User: The target is a TIGR03667 family PPOX class F420-dependent oxidoreductase from a Chloroflexota bacterium: MPDITLDTSTERGRHVAARLRGDIVAWLTTVRPDGQPDTVPVWFLWDGATAVIYSRPNQVKLRNVASNPRVSLVVDDTHGGADVIRIEGAAAIDESHPACDASPAYVAKYEAHIIDLGYTLPEFAATYSAPLIITPTKYRT

The starting design is a 63-residue minibinder: QRFDLSGLSEETLRRIRRIFYFFLQDLFDDNDDGDSLSDADLETFERFRRFLNRIFAAARRRR

Predicted complex (target, then binder):
């Protein structure tokens, strides 16, 4: 599947980019080996081209992606569905990707919430150590 | 412990909701049998509980 770029030359595209950058929670759907879709809420960082999710090791979403890389990521405004952003993509675990505490953008986005959970940044990064990278194949906005 | 949400600001409620969804990620995405909590899930639950206690302790101290 070819990778695609979000078109930010339009007002809608700029809005979608701002939502992906700023929204705290998204809903990730992965597919179990038996074909059953499985949806969980996630924190995520959008860099303009891909999303990264930092997961604990041995989680269901990681096993599902290893079996089937096709995913759906949904960002919902929780105002009656008027501004839902849906991304179809391919997901992969990339152990060489920088840890979340080595990402200034991730720290800027989530540090206050990490502190609310009672983690230090290094402790959180060591716990949620598996980087799951989502490369969009289609934007449904 | 009971948590009464009625006296909390919208900003605080959003903060609680964001942390609650992170807890749900761990709970729903566990490799265990689905009817029991792993040690890692219990740790996340305990962190969420401590967070709520801090929020409501601060609310009780208002005034």
């Amino acid at each position: 599947m070819p990778d695609i770029t979000l078109d930010t030359s339009t007002e809608r595209g700029r809005h979608v980019a701002a939502r992906l950058r700023g929204d705290i929670v998204a809903w990730l759907t992965t597919v179990r080996p038996d074909g059953q879709p499985d949806t969980v809420p996630v924190w995520f960082l959008w860099d303009g081209a891909t999303a990264v999710i930092y997961s604990r090791p041995n989680q269901v979403k990681l096993r599902n992606v290893a079996s089937n890389p096709r995913v759906s990521l949904v960002v919902d405004d929780t105002h009656g569905g008027a501004d839902v952003i849906r991304i179809e993509g391919a997901a992969a675990i990339d152990e060489s990707h920088p840890a979340c505490d080595a990402s200034p953008a991730y720290v800027a986005k989530y540090e206050a919430h990490i502190i609310d959970l009672g983690y230090t940044l290094p402790e959180f990064a060591a716990t949620y150590s598996a980087p799951l990278i989502i490369t969009p194949t289609k934007y449904r906005t | 412990q009971r948590f009464d949400l009625s006296g909390l600001s919208e900003e605080t409620l959003r903060r609680i909701r964001r942390i609650f969804y992170f807890f749900l990620q761990d709970l729903f995405d566990d490799n265990d049998d689905g009817d029991s909590l792993s040690d890692a899930d219990l740790e996340t639950f305990e962190r969420f509980r401590r967070f709520l206690n801090r929020i409501f302790a601060a609310a009780r101290r208002r005034r």

Where do they meet?

Advisor: The binder's first helix lies across target strand residues W27, P41 and V42, along with nearby W43, F124 and Y128. The following loop runs past target Q59, V60, K61 and R63, and the second helix reaches target R56 and the stretch from D116 to E123. All structures and binding changes here are computed by a predictive model, not measured.

User: Binder L24, in the first helix, grazes target P41. Binder R47, in the second, hydrogen-bonds to the target backbone at L117 and G118, rests against L117 and Y119, and forms a salt bridge with E123. Would predicted binding be better or worse after L24→I/R47→F?

Advisor: Far worse, apparently. The model cannot place this candidate reliably, so there are no new contacts to read. Phenylalanine cannot supply arginine's polar interactions, which may matter, but either substitution could be responsible.

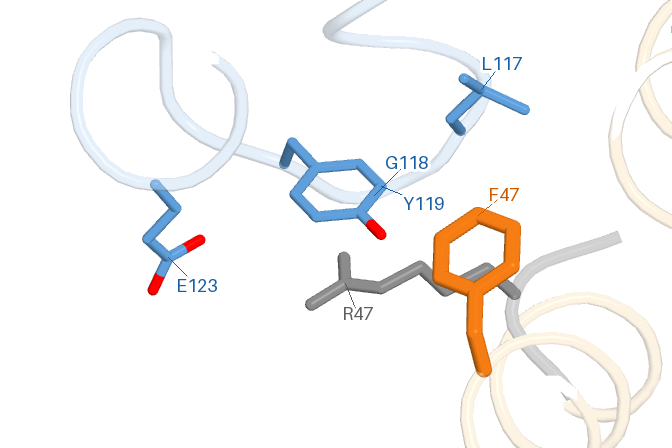
R47→F beside target L117, G118, Y119 and E123, with the old side chain gray, the new one orange and target residues blue. In every panel, a dashed line is a polar contact in that particular model; only those that persist from model to model count as bonds in the text.

User: Binder D26, in the first helix, forms a salt bridge with target R56 and a hydrogen bond with Y128. Can I order D26→N without worrying about losing binding?

Advisor: No, binding is predicted to drop. Asparagine still touches and hydrogen-bonds to both target residues, but the salt bridge is gone. Since the shape hardly changes, the negative charge is probably what helps beside R56.

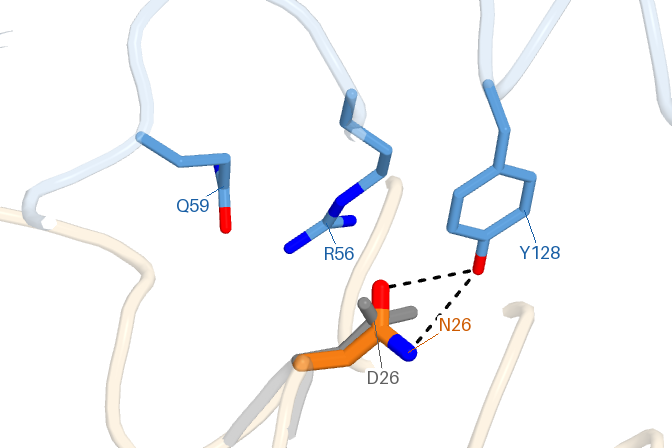
D26→N with target R56, Q59 and Y128.

User: In the same helix, R18 lies against target I24 and H113, and F22 against target W43, L117, F124 and Y128. Tell me whether R18→T/F22→L leaves modelled binding better or worse.

Advisor: Better, and this candidate becomes the working design. Binder T18 keeps the old partners and adds packing and a backbone hydrogen bond with target W43, which binder I19 no longer touches. Binder L22 keeps the three aromatic partners but loses L117. Smaller side chains may let the helix settle more comfortably around W43, though neither substitution can be credited alone.

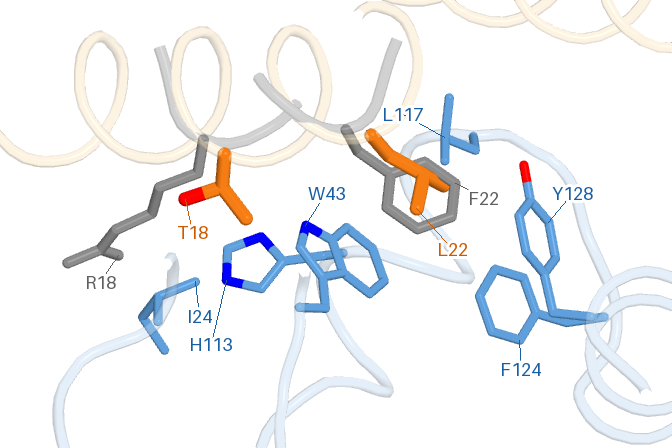
R18→T/F22→L with target I24, W43, H113, L117, F124 and Y128.

User: N31, in the binder's loop, hydrogen-bonds to target R63. Assess whether N31→P is likely to gain or lose affinity.

Advisor: Likely neither; predicted affinity holds, and the working design keeps N31. Proline gives up the hydrogen bond and only brushes target N58, Q59, V60 and R63, suggesting that this bond contributes little.

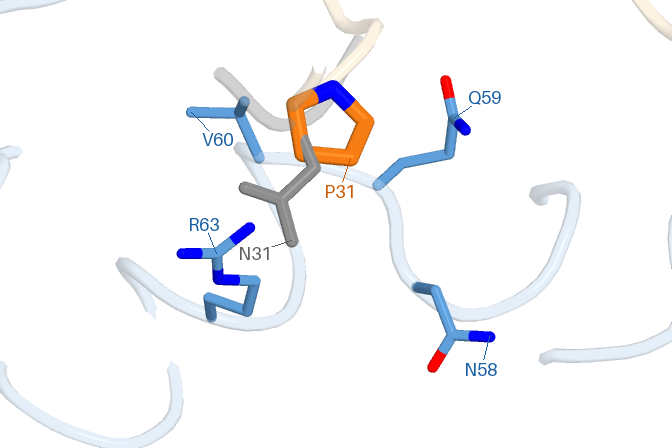
N31→P near target N58, Q59, V60 and R63.

User: Binder loop residue D29 touches target V40 and Q59 through K61, hydrogen-bonds to the backbone of V60 and K61, and pairs with K61's charge, while sitting near the negative D38. Binder L24 grazes target P41. Would binding be better or worse after L24→V/D29→Q?

Advisor: Neither, it is expected to be similar, so the pair is not kept. Binder V24 rests against target P41. Binder Q29 retains the backbone bond to target V60 and hydrogen-bonds to K61. Losing the salt bridge may be offset by relief from D38's repulsion or by the valine's packing.

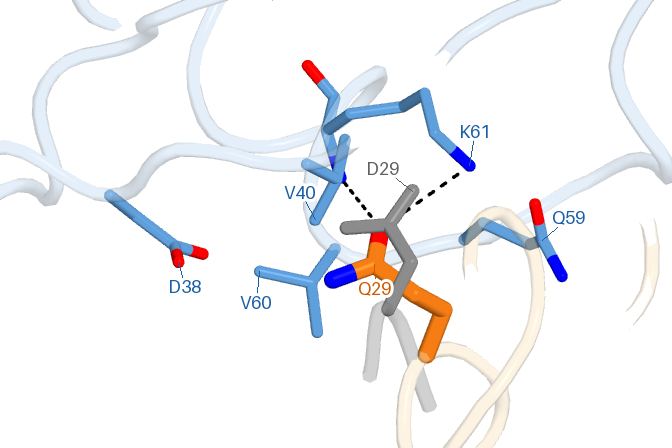
D29→Q with target D38, V40, Q59, V60 and K61.

User: F51, in the binder's second helix, leans on target D116. Can I order F51→S and expect to keep binding?

Advisor: No, computed binding falls. Serine hydrogen-bonds to the backbone of target D116, but binder I19 stops packing against D116, and binder R47 against L117. The large ring may support both helices at this edge of the site in a way that a small polar group cannot.

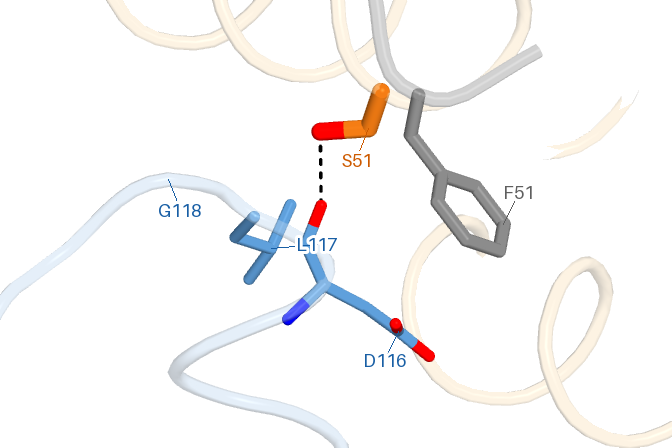
F51→S beside target D116, L117 and G118.

User: Binder R47 has those backbone bonds to target L117 and G118, plus the E123 salt bridge. Does R47→M leave binding better or worse than in the working design?

Advisor: Worse, by the prediction. Methionine lies along target L117, G118 and Y119 but makes neither the hydrogen bonds nor the salt bridge. A long side chain seems insufficient here without arginine's charged, hydrogen-donating tip.

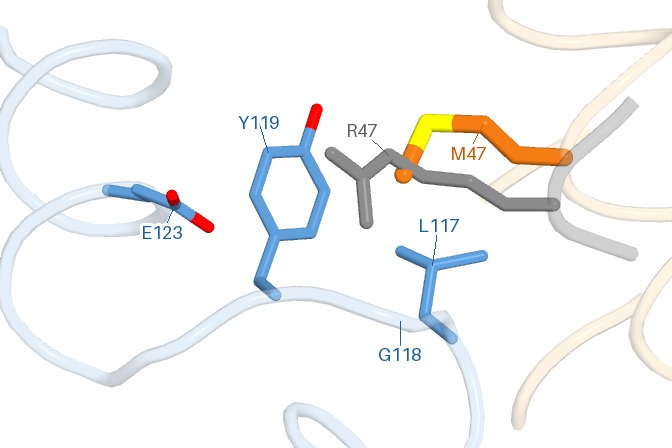
R47→M with target L117, G118, Y119 and E123.

User: Back at binder F51, which rests on target D116, is F51→D likely to gain or lose affinity?

Advisor: It is predicted to lose a great deal, and no dependable bound arrangement emerges. Aspartate removes the ring, as serine does, and would also put a negative charge beside target D116, which plausibly explains the larger loss.

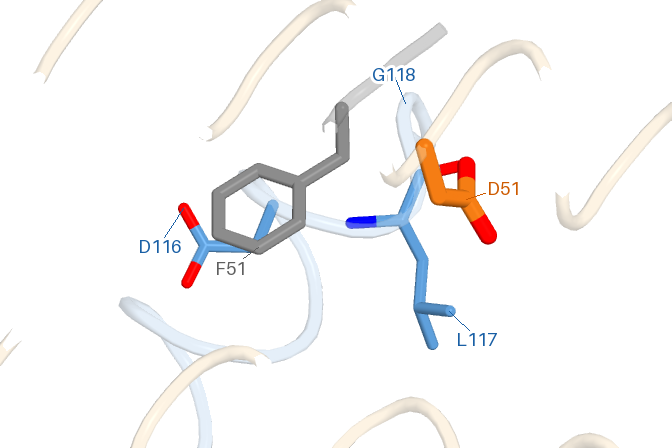
F51→D near target D116, L117 and G118.

User: Binder Y21, in the first helix, covers target V25, W27 and P41. Binder T44, in the second, just reaches target R56, Y119 and Y128. Would binding be better or worse after Y21→I/T44→E?

Advisor: Worse, according to the model. Binder I21 keeps target V25 and P41 but loses W27, while binder E44 hydrogen-bonds to target Y128. Binder D29 also drops a hydrogen bond to target V60. Lost aromatic packing is a reasonable suspect, but the two substitutions cannot be separated.

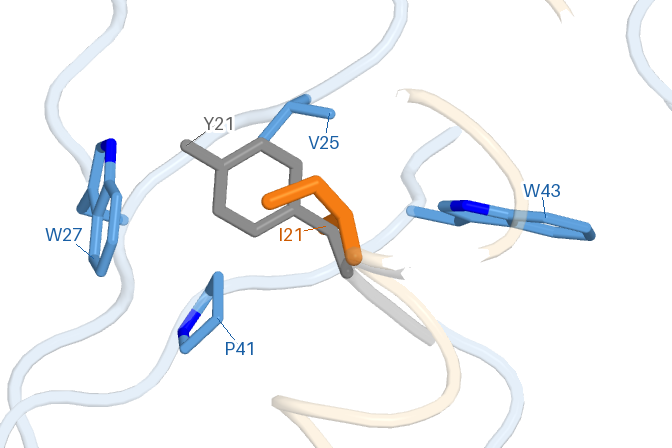
Y21→I with target V25, W27, P41 and W43.

User: Binder L22 sits among target W43, F124 and Y128. Is L22→D safe to order without losing binding?

Advisor: No, predicted binding drops sharply, and the model finds no convincing placement. Phenylalanine and leucine both offer this aromatic patch a nonpolar surface. Aspartate would probably have to shed water there with no opposite charge to compensate.

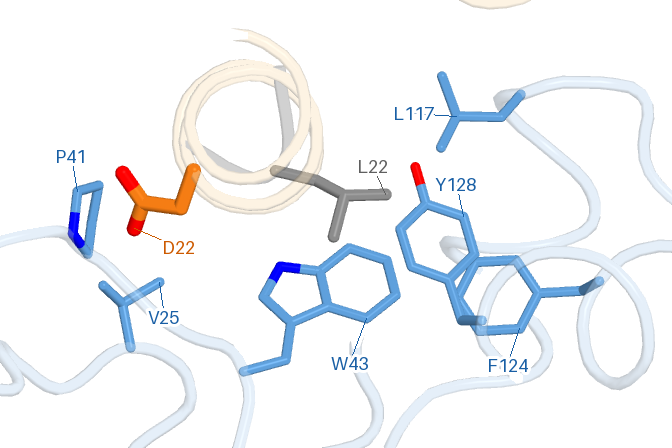
L22→D laid onto the earlier design's pose, with target V25, P41, W43, L117, F124 and Y128.

User: Q25, in the binder's first helix, touches target P41 and V42 and hydrogen-bonds to K61. Tell me whether Q25→W leaves binding better or worse.

Advisor: Worse, as modelled. Tryptophan keeps target P41 and V42 and spreads across I53, Y54, S55, K61 and Y128, but the hydrogen bond disappears, and binder L22 trades target F124 for L117. Despite touching more, the bulky ring may shift the helix and suit this partly polar spot less well.

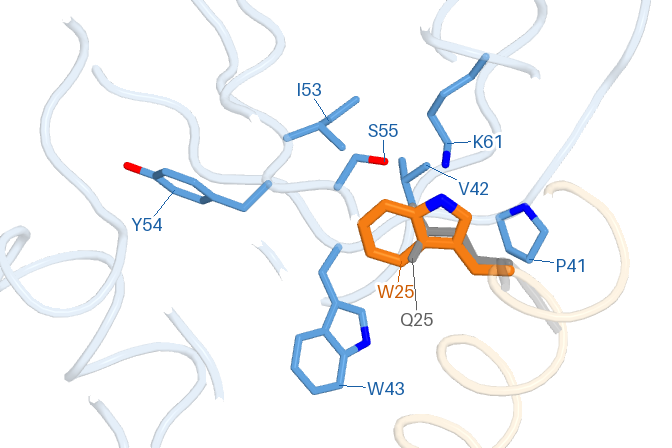
Q25→W amid target P41, V42, W43, I53, Y54, S55 and K61.

User: For that same glutamine, with its bond to target K61, assess whether Q25→K is likely to gain or lose affinity.

Advisor: A large loss is expected. Lysine still touches target P41 and V42 but brings a positive charge close to K61, and binder T18 loses its backbone bond to target W43. Replacing a hydrogen bond with repulsion is the likely cause.

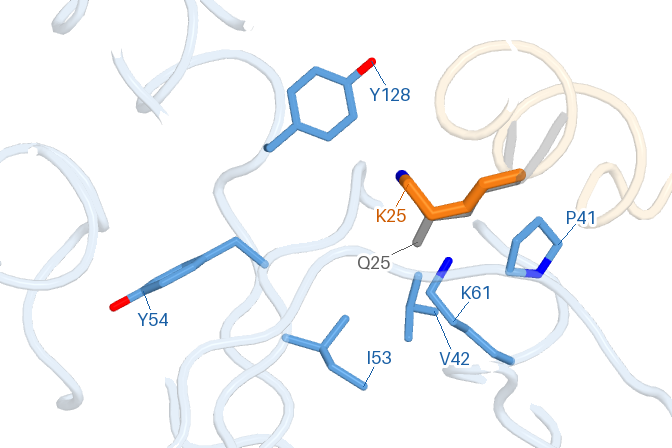
Q25→K with target P41, V42, I53, Y54, K61 and Y128.

User: Binder E43, in the second helix, sits near the similarly charged target E123. Would binding be better or worse after E43→L?

Advisor: Neither, the prediction is about the same, and E43 stays. Leucine makes no consistent contact with the target. The repulsion it removes is probably weak, perhaps because water screens it.

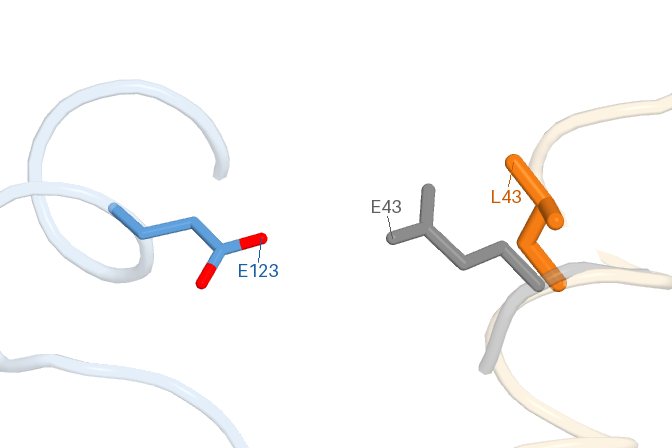
E43→L near target E123.

User: Binder D26 pairs with target R56 and hydrogen-bonds to Y128. Can I order D26→K without risking binding?

Advisor: No, modelled binding falls steeply. Lysine still touches target R56, now positive against positive, and the Y128 contacts vanish. Reversing the charge costs more than neutralizing it with asparagine, which supports a need for an acid here.

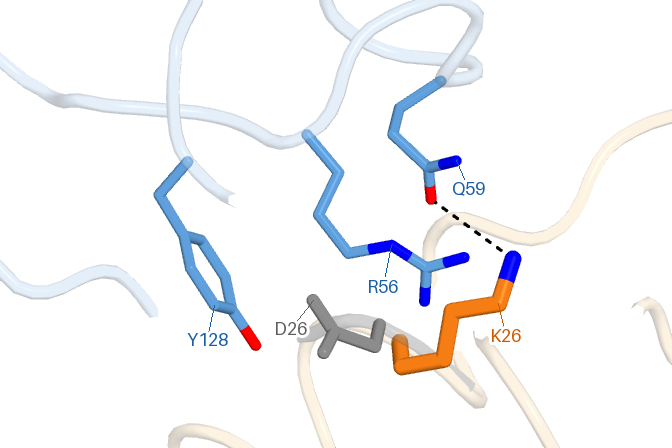
D26→K beside target R56, Q59 and Y128.

User: Does D26→W, replacing that same partner of target R56 and Y128, leave binding better or worse?

Advisor: Far worse in the prediction. Tryptophan lies against target R56 with no salt bridge or Y128 contact, and binder R47 loses its bridge to target E123. Added bulk may compound the missing charge by disturbing the fit.

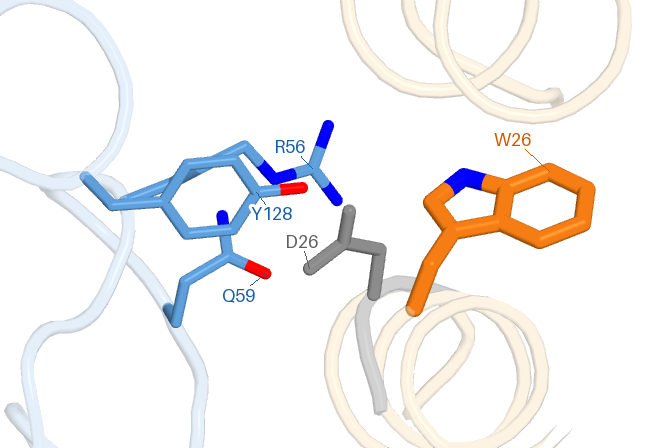
D26→W with target R56, Q59 and Y128.

User: In the binder's loop, N31 hydrogen-bonds to target R63, while D33 has no regular partner on the target. Is N31→D/D33→E likely to gain or lose affinity?

Advisor: Likely neither; computed affinity holds, and the working design is unchanged. Binder D31 forms a salt bridge with target R63 and touches V60, while binder E33 stays unengaged. The contacts do not explain why the new bridge brings no gain.

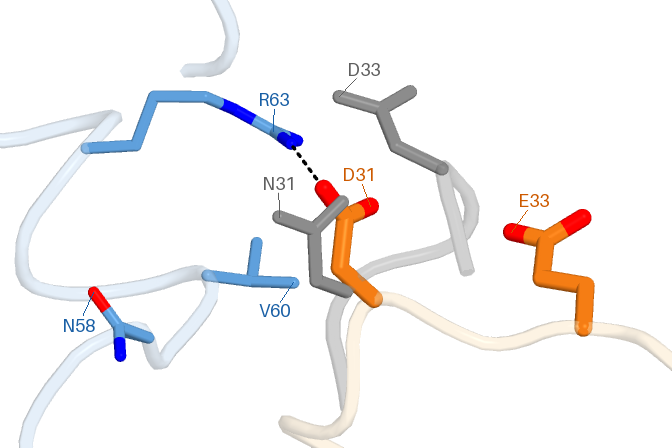
N31→D/D33→E near target N58, V60 and R63.

User: Binder D29 bonds to the target backbone at V60 and K61 and lies near both K61's positive charge and D38's negative one. Would binding be better or worse after D29→G?

Advisor: Better, the model predicts, so G29 joins the working design. Glycine keeps only the backbone-to-backbone bond with target V60. Binder L24 now rests on target P41, and binder Q25 exchanges its side-chain bond to K61 for bonds to the target backbone at W43 and Y54, although binder D26 loses target Y128. Relief from D38 may not be the whole reason, since the candidate with Q29 also removes that charge without improving. Glycine's small size and flexibility may let the neighboring helix seat better.

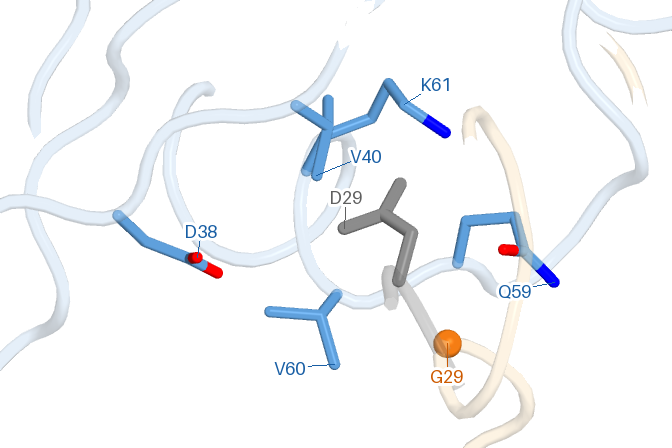
D29→G with target D38, V40, Q59, V60 and K61.

User: Binder Q25 now touches target P41 and V42 and bonds to the backbone of W43 and Y54. Binder A58, in the second helix, makes no lasting target contact. Can I order Q25→S/A58→E without losing binding?

Advisor: No, binding is expected to drop. Binder S25 hydrogen-bonds to target K61 and the P41 backbone but misses W43 and Y54, and binder L24 loses its packing on P41. Binder E58 finds no partner on the target. Serine is probably too short to replace glutamine, though an effect of E58 cannot be excluded.

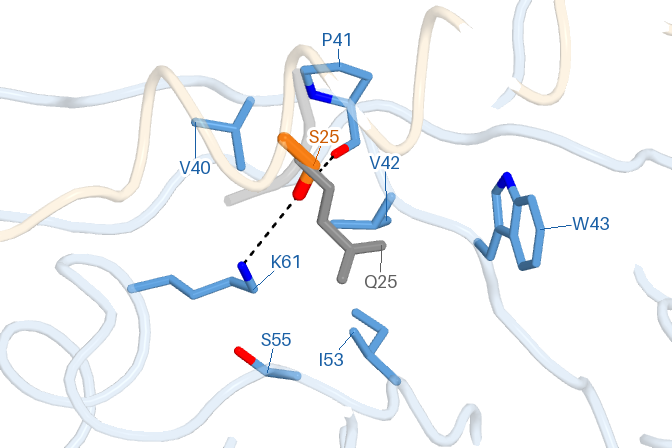
Q25→S amid target V40, P41, V42, W43, I53, S55 and K61.

User: Which design comes out best overall?

Advisor: The one carrying R18→T/F22→L/D29→G, which has a confidently modelled interface and is predicted to bind far better than the start: QRFDLSGLSEETLRRIRTIFYLFLQDLFGDNDDGDSLSDADLETFERFRRFLNRIFAAARRRR

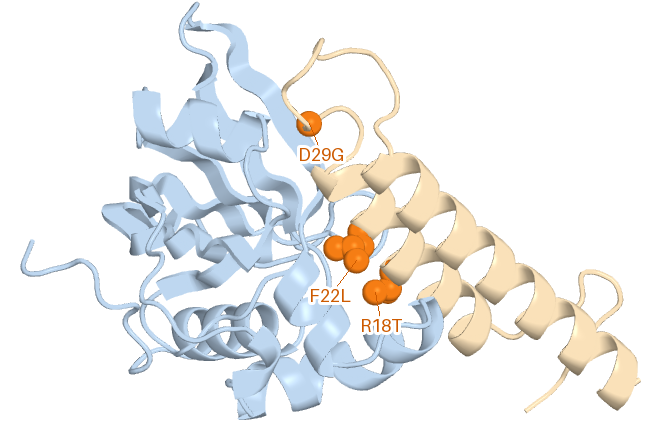
The whole final complex, with the target pale blue, the binder pale orange and the side chains that differ from the start as orange spheres.

User: What does this target want from a binder?

Advisor: The predictions favor a first helix with a nonpolar residue at 22 against target W43, F124 and Y128, best seen as leucine together with T18, and probably an aromatic at 21 reaching target W27. They favor glutamine at binder position 25, to reach the target backbone, and aspartate at 26, facing target R56. In the binder's loop, glycine at 29 does best, keeping the backbone bond to target V60. On the second helix, they favor R47 for its bonds to the target backbone at L117 and G118, and F51 for packing against target D116. Binder positions 31, 33 and 43 tolerate the substitutions tried, with no gain.

The predictions argue against acids at binder positions 22 and 51, lysine or tryptophan at 25 and 26, a small side chain at 51, and removing the charge at 26 or 47.